The target is a phage tail protein from Phascolarctobacterium faecium.

Target sequence: MITFPEIRPPSYPIGMEVEDNSLRSNFEDGSMQSRVKFTRSRAKYTLKWNSLPQDEYEILYEFITKTVRYSAQSFYWTNPATNKKIEVRITNVSNVELSTLDYWTITLELTEV

Starting nanobody, numbered sequentially: EVQLVESGGGLVQPGGSLRLSCAASGFIFRYAAMSWVRQAPGKGLEWIGRIRPKGSASYNPSLKSLVTISRDNSKNTLYLQMNSLRAEDTATYYCAKSDYGSGYEEGLDGLEYWGQGTTVTVSS

Structure prediction before any mutation:
Amino acid sequence: MITFPEIRPPSYPIGMEVEDNSLRSNFEDGSMQSRVKFTRSRAKYTLKWNSLPQDEYEILYEFITKTVRYSAQSFYWTNPATNKKIEVRITNVSNVELSTLDYWTITLELTEV
Amino acid sequence: EVQLVESGGGLVQPGGSLRLSCAASGFIFRYAAMSWVRQAPGKGLEWIGRIRPKGSASYNPSLKSLVTISRDNSKNTLYLQMNSLRAEDTATYYCAKSDYGSGYEEGLDGLEYWGQGTTVTVSS
Repeated sequence: MITFPEIRPPSYPIGMEVEDNSLRSNFEDGSMQSRVKFTRSRAKYTLKWNSLPQDEYEILYEFITKTVRYSAQSFYWTNPATNKKIEVRITNVSNVELSTLDYWTITLELTEV
Repeated sequence: EVQLVESGGGLVQPGGSLRLSCAASGFIFRYAAMSWVRQAPGKGLEWIGRIRPKGSASYNPSLKSLVTISRDNSKNTLYLQMNSLRAEDTATYYCAKSDYGSGYEEGLDGLEYWGQGTTVTVSS
């Protein structure tokens, strides 16, 4: 079973999108007041790290590039809003920068399988 | 299937030292946070400490001077070094795997998979 590696949690807010756009909320202060409803489409989650230390960035980079190979392999991620493991794929990796010595930014988009 | 197998328990004299091992399989060990927990006879569970994938560890403050947790990611093995052992350290010692997101928490929460334990007896 492939699960997301144990690195520091992403910075809040965690972005969440649902196909039904009639009622959406995104949290800016770390509150987990979001609702993901099962619709005909898949949920998407945006995870951002603003200050990921070098050693944890290396774990994440290996996971992205070798273990799951971007979107090629699904894995389990625990949704902090529901505390349930869900099966996802990485569908985008962006904003990868060495922001200061040995600290990285990185953004992942996870799409529910 | 996740499997955790502790070994290295046995009889040791007060003041002695002992190194416990936990062999892990069924998951990518180098990505996981791992914990040690013990249970003295007739007592509840006591969390000893947790070690993150890259080797940083946190400990129960009451046990911090007794124990050192380490890992060898190339051998999928978790270790517990115990020194200056006392009779009250007699217990069954378990290794446990954290679920994702629990590796930055202290205590028994988020320990999803457990080994069968290895028994340490501190006695003259």

All structures and binding effects described here are computed predictions, not measurements.

The first mutant is Y31L in the binder's CDR1, where Tyr31 rests against target Pro5, Ile59, Phe63 and Thr67 and hydrogen-bonds to Thr67 and, backbone to backbone, Glu6. With Y31L, predicted binding comes out far weaker than for the starting design, which remains the running best. No reliable pose emerges; leucine presumably lacks the reach and hydroxyl this site uses.

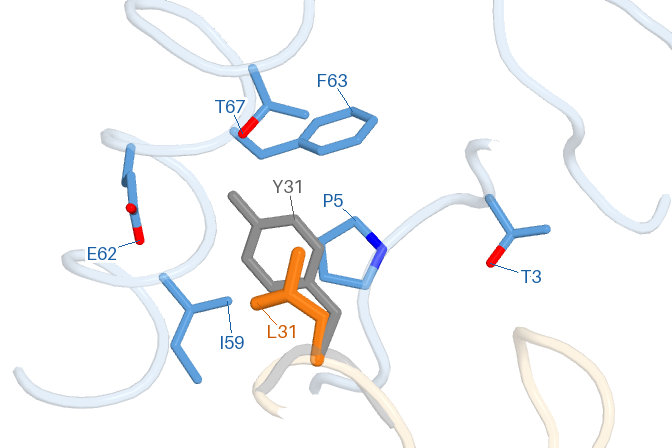
Y31L, with the old side chain gray, the new one orange, and target residues including Pro5, Ile59 and Phe63 blue. In every panel, a dashed line is a polar contact in that particular model; the description keeps to bonds found in a majority of the models.

Y113I replaces a CDR3 tyrosine that only grazes target Met1. Here the change lowers predicted binding and is dropped. The mutant's placement is uncertain, and so slight a contact does not explain the loss.

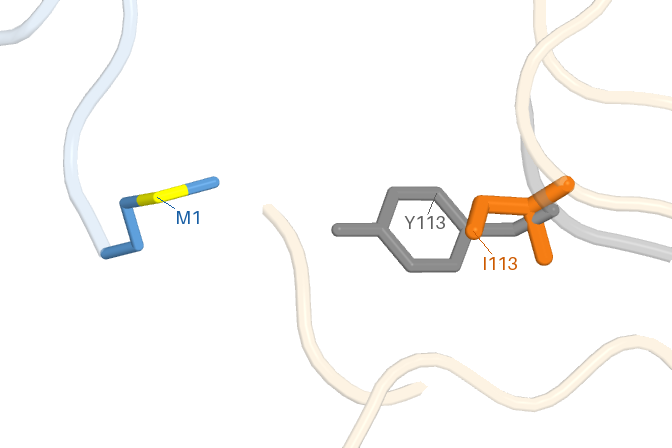
Y113I beside target Met1.

K54A/G103S alters CDR2 Lys54, which lies against target Asp55 and Ile59, and CDR3 Gly103, whose backbone hydrogen-bonds to target Glu6. Binding after these changes is predicted to improve, making this the running best. Ala54 keeps the Asp55 contact, Ser103 meets target Pro80, and the binder backbone at Ala33 and Tyr100 gains bonds to target Glu6 and Thr78, respectively. The loops may seat better, though neither change can be credited alone.

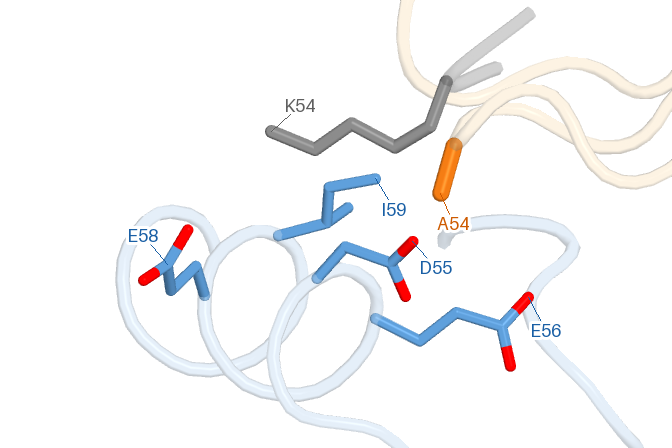
K54A with target Asp55, Glu56, Glu58 and Ile59.

A33Y enlarges binder Ala33, which sits against target Glu6 and bonds to it through the backbone. Per the model, A33Y greatly lowers affinity, so alanine stays. There is no dependable pose, plausibly because a ring cannot fit so close to Glu6.

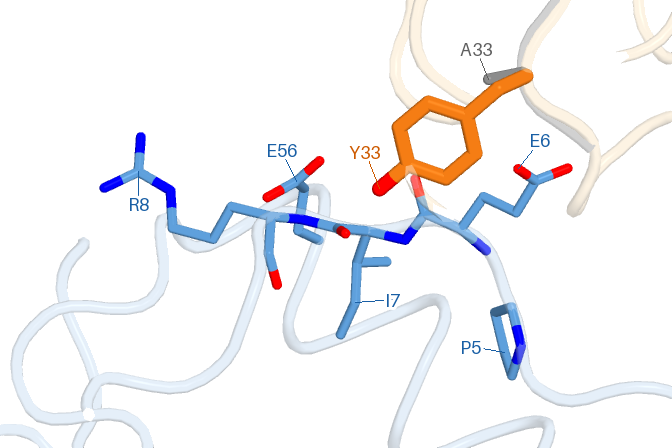
A33Y near target Pro5, Glu6 and Ile7.

R52K/S103I changes binder Arg52, hydrogen-bonded to the backbone of target Ile7, and Ser103, which touches target Pro80. Modelled binding comes out far weaker than for the running best, and the pair is discarded. The complex cannot be placed confidently; either losing arginine's branched hydrogen-bond donor or crowding by isoleucine could be responsible.

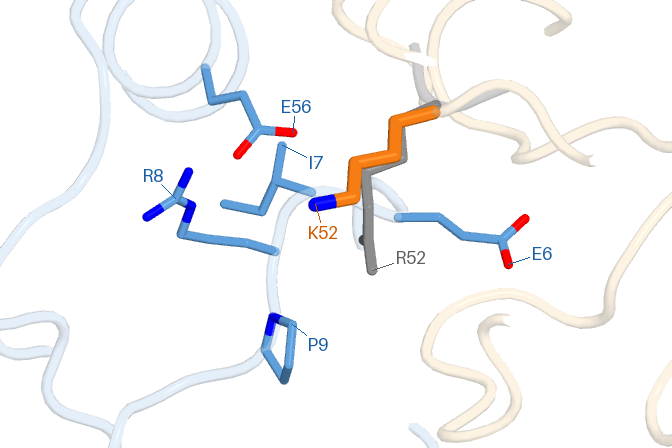
R52K with target Glu6, Ile7 and Arg8.

A32K/P53R replaces binder Ala32, which brushes target Glu6, and Pro53, which rests on it. Here the pair sharply lowers predicted binding and is not kept. No clear pose results. Although positive charges might seem suited to a glutamate, these long side chains may not fit.

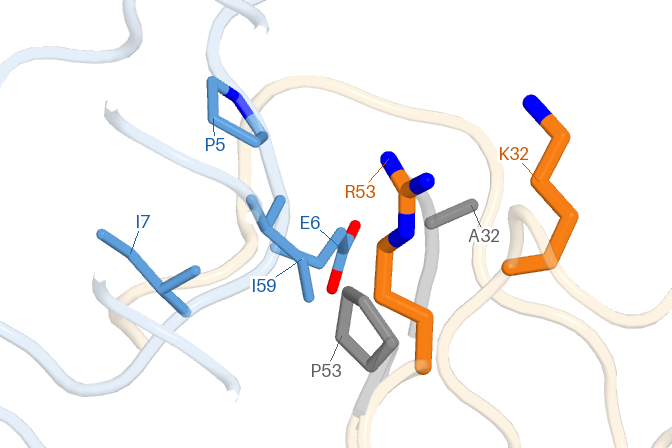
A32K/P53R around target Glu6, Ile7 and Ile59.

A32F/Y100W enlarges the same alanine along with CDR3 Tyr100, which contacts target Thr3 through Glu6 and Trp77 and bonds through its backbone to Thr78. The model gives much lower affinity, so the running best stands. Without a trustworthy pose, excess bulk at either position is only a guess.

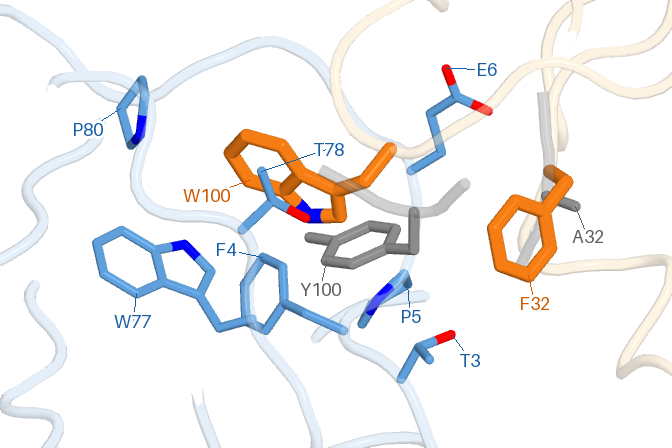
A32F/Y100W with target Phe4, Glu6, Trp77 and Thr78.

Y100N trades that same broadly contacting tyrosine for a small amide. Predicted binding after Y100N is improved, and the change is carried forward. Asn100 concentrates on target Thr78, including a backbone-to-backbone hydrogen bond. Binder Tyr104 gains contact with target Pro10, while binder Asp99 stops packing against target Lys85. A shorter side chain may let the loop approach the Thr78 strand more closely.

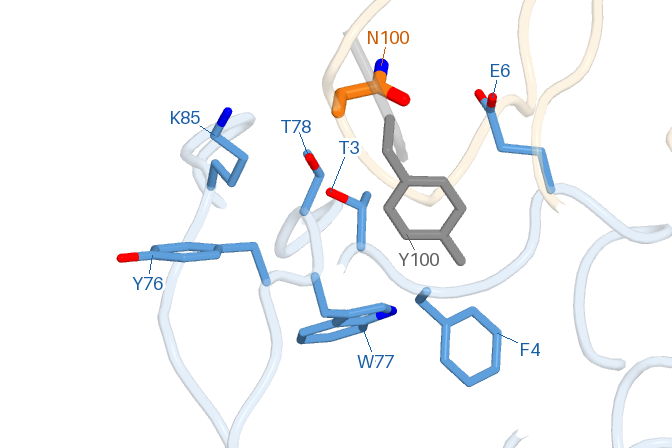
Y100N with target Phe4, Trp77 and Thr78.

S102G/E105Y changes binder Ser102, hydrogen-bonded to the backbone of target Thr78, and Glu105, which has no lasting contact. With both, predicted binding comes out stronger, giving a new running best. The Gly102 backbone bonds to target Glu6, and Tyr105 grazes target Asn83. Binder Ile28, Asp99 and Asn100 gain contacts with target Ile2, Lys85 and the Phe4 backbone, respectively, while binder Tyr104 leaves Pro10. This suggests a broader resettling, due to either change or both.

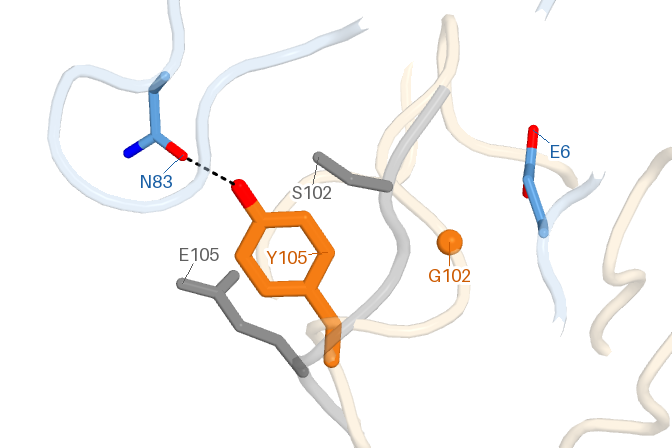
S102G/E105Y with target Glu6 and Asn83.

A32S/N100Y alters binder Ala32, still just brushing target Glu6, and Asn100, now touching target Thr3 and hydrogen-bonded to Phe4 and Thr78. Here the pair greatly lowers computed binding and is dropped. Ser32 bonds to Glu6, but Tyr100 merely leans on Thr78, and binder Ile28, Asp99 and Ser103 lose packing. The lost asparagine bonds may outweigh the gains.

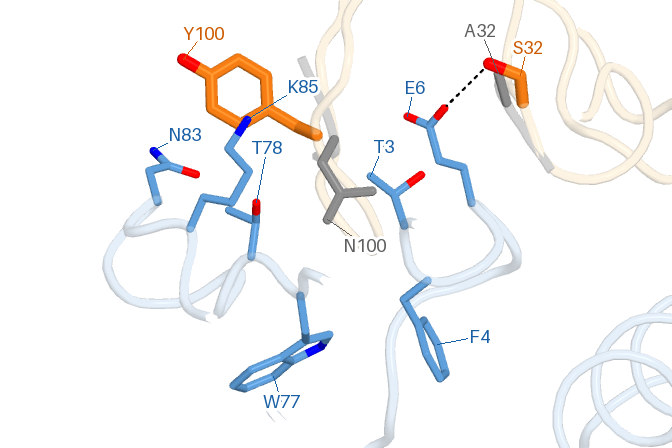
A32S/N100Y with target Phe4, Glu6 and Thr78.

P53N replaces the CDR2 proline lying against target Glu6. Per the model, affinity falls steeply, so proline stays. No convincing pose is found; the proline's rigidity may hold CDR2 in shape.

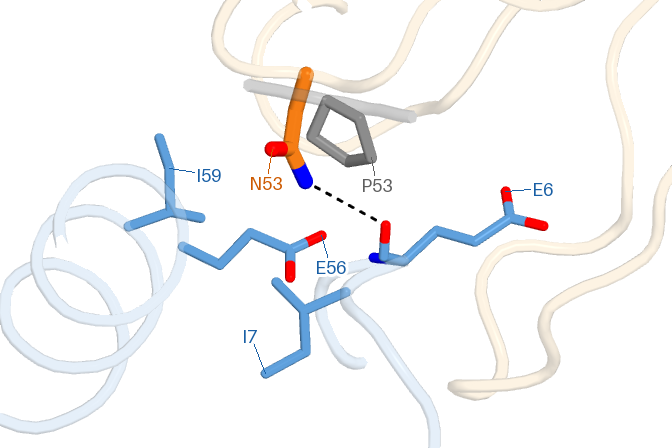
P53N near target Glu6, Glu56 and Ile59.

G101K/D109A changes binder Gly101, in glancing contact with target Glu6 and Thr78, and Asp109, which has no stable partner on the target. Binding after these changes is predicted to improve, and both join the running best. Lys101 bonds to Glu6 through its backbone, and binder Arg52 gains bonds to the target backbone at Glu6 and Ile7. A more positive binder may suit this acidic patch, although no new salt bridge appears.

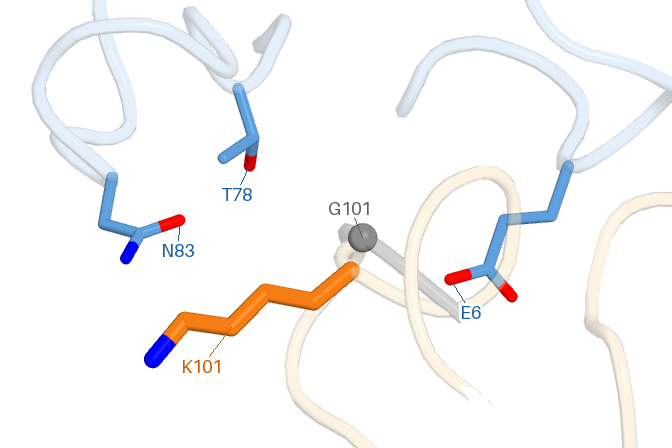
G101K with target Glu6, Thr78 and Asn83.

I28E/N100R puts charges at binder Ile28, which touches target Ile2, and Asn100, which bridges target Phe4 and Thr78. Modelled affinity drops greatly, and neither is kept. Glu28 makes no lasting contact, and Arg100 only skims target Glu6, Thr78 and Asn83. Losing the hydrophobic contact, the bridge or both could account for this.

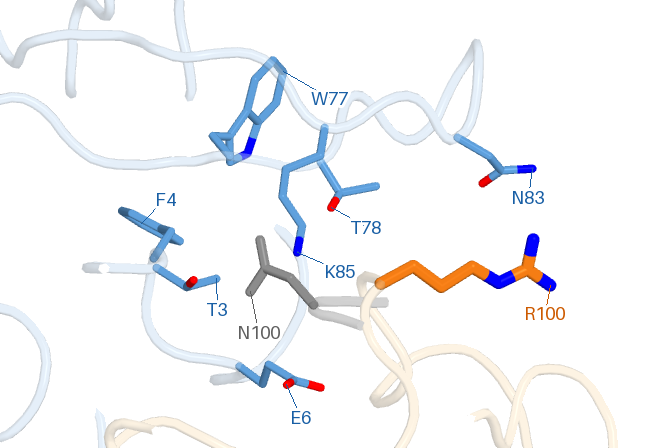
N100R with target Glu6, Thr78 and Asn83.

N100Y alone replaces the same bridging asparagine. With it, predicted binding comes out far weaker than for the running best, so Asn100 stays. Tyr100 lies against target Phe4, Glu6, Trp77 and Thr78 without hydrogen-bonding, suggesting that aromatic packing cannot substitute for the polar network.

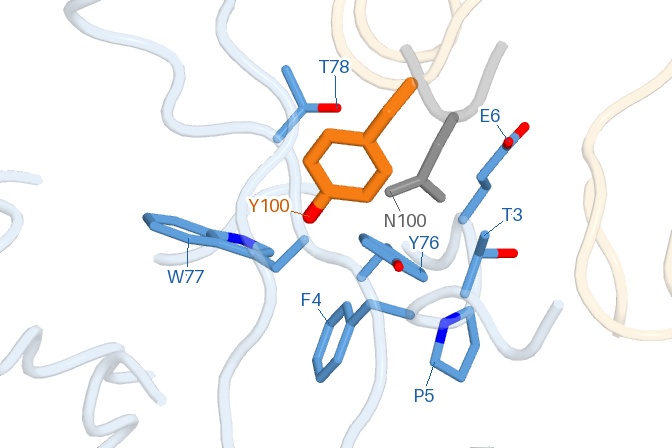
N100Y with target Phe4, Glu6, Trp77 and Thr78.

S98N/K101G alters two binder residues bonded to target Glu6, Ser98 by its side chain and Lys101 by its backbone. Here the pair sharply lowers predicted binding and is set aside. Gly101 keeps the backbone bond, but Asn98 disengages, and binder Ala33 and Asn100 lose bonds to target Glu6 and Phe4, respectively. The serine hydroxyl may matter, though its effect is not isolated.

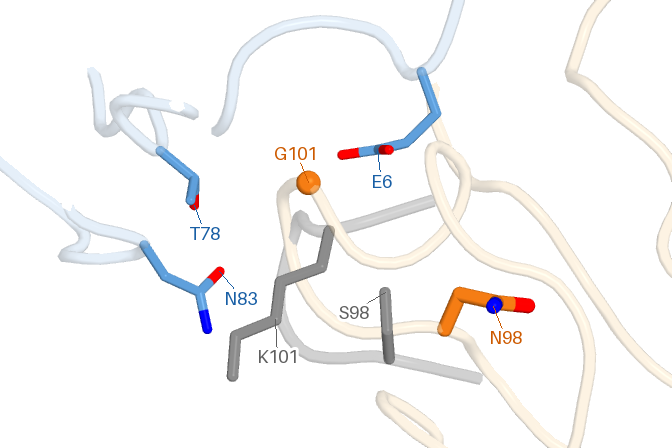
S98N/K101G with target Glu6, Thr78 and Asn83.

R52K alone replaces the binder arginine that bonds to the backbone of target Glu6 and Ile7 and lies along Ile7 and Arg8. Predicted binding after R52K is much reduced, and arginine is retained. Lys52 only brushes target Glu6, Arg8 and Glu56, so positive charge seems insufficient without the guanidinium's reach and multiple donors.

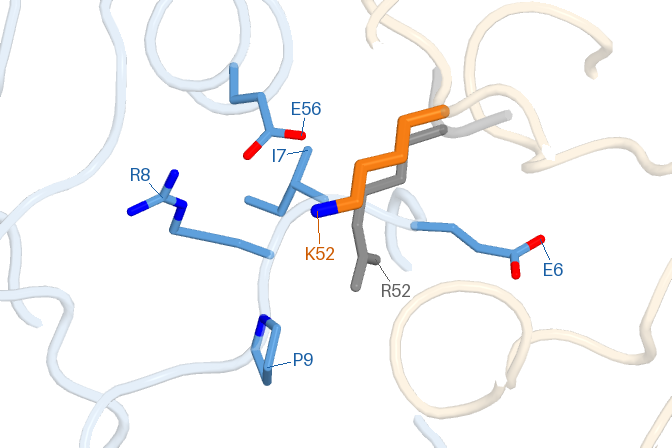
R52K with target Glu6, Ile7, Arg8 and Glu56.

S103M lengthens binder Ser103, now touching target Glu6 and bonded to the Ile7 backbone. Per the model, S103M greatly lowers affinity and is dropped. Met103 contacts target Phe4, Glu6 and Pro9, but the serine's bond disappears, along with bonds from binder Arg52 and Asn100. Its bulk probably displaces neighbouring contacts.

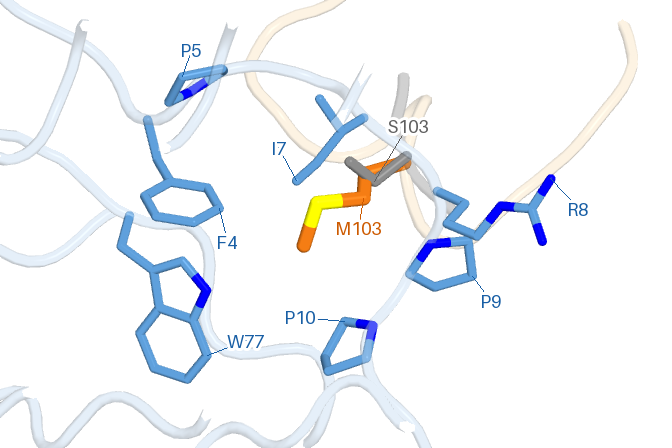
S103M with target Phe4, Ile7 and Pro9.

The best design overall carries K54A/Y100N/G101K/S102G/G103S/E105Y/D109A. It has a confidently modelled interface and is predicted to bind far better than the start.

Final sequence: EVQLVESGGGLVQPGGSLRLSCAASGFIFRYAAMSWVRQAPGKGLEWIGRIRPAGSASYNPSLKSLVTISRDNSKNTLYLQMNSLRAEDTATYYCAKSDNKGSYYEGLAGLEYWGQGTTVTVSS

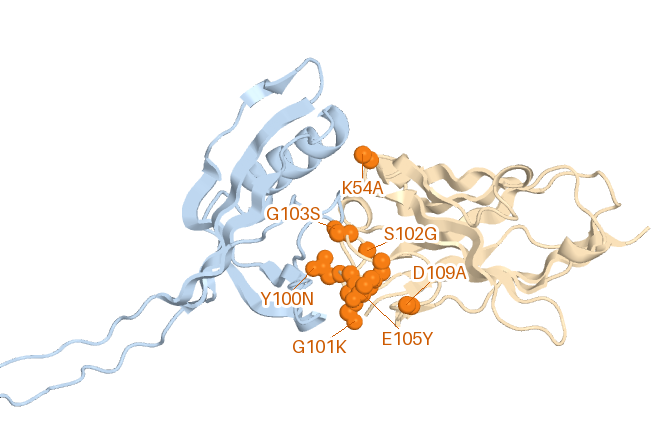
The final complex, with the target pale blue, the binder pale orange and the changed side chains as orange spheres.

The predictions favor a binder that surrounds target Glu6 and hydrogen-bonds to the exposed backbone nearby. On the binder, that means compact Ala33 and Pro53 against Glu6, a hydroxyl at Ser98, and backbone bonds from positions 101 and 102. Arg52 and a small, polar Ser103 engage the target backbone around Ile7, while the short Asn100 links target Phe4 and Thr78. An aromatic ring is favored at binder Tyr31, against target Pro5, Ile59 and Phe63. Single changes support positions 31, 33, 52, 53, 100 and 103 most directly, and also favor keeping Tyr113 despite its minimal contact.

At the edges, binder Ile28 meets target Ile2, and binder Arg30 and Asp99 form salt bridges with target Glu62 and Lys85, though their individual contributions are untested. The predictions disfavor bulk at binder positions 33, 100 and 103, and possibly 32, as well as lysine in place of Arg52 and trading the central hydrogen bonds for hydrophobic contact.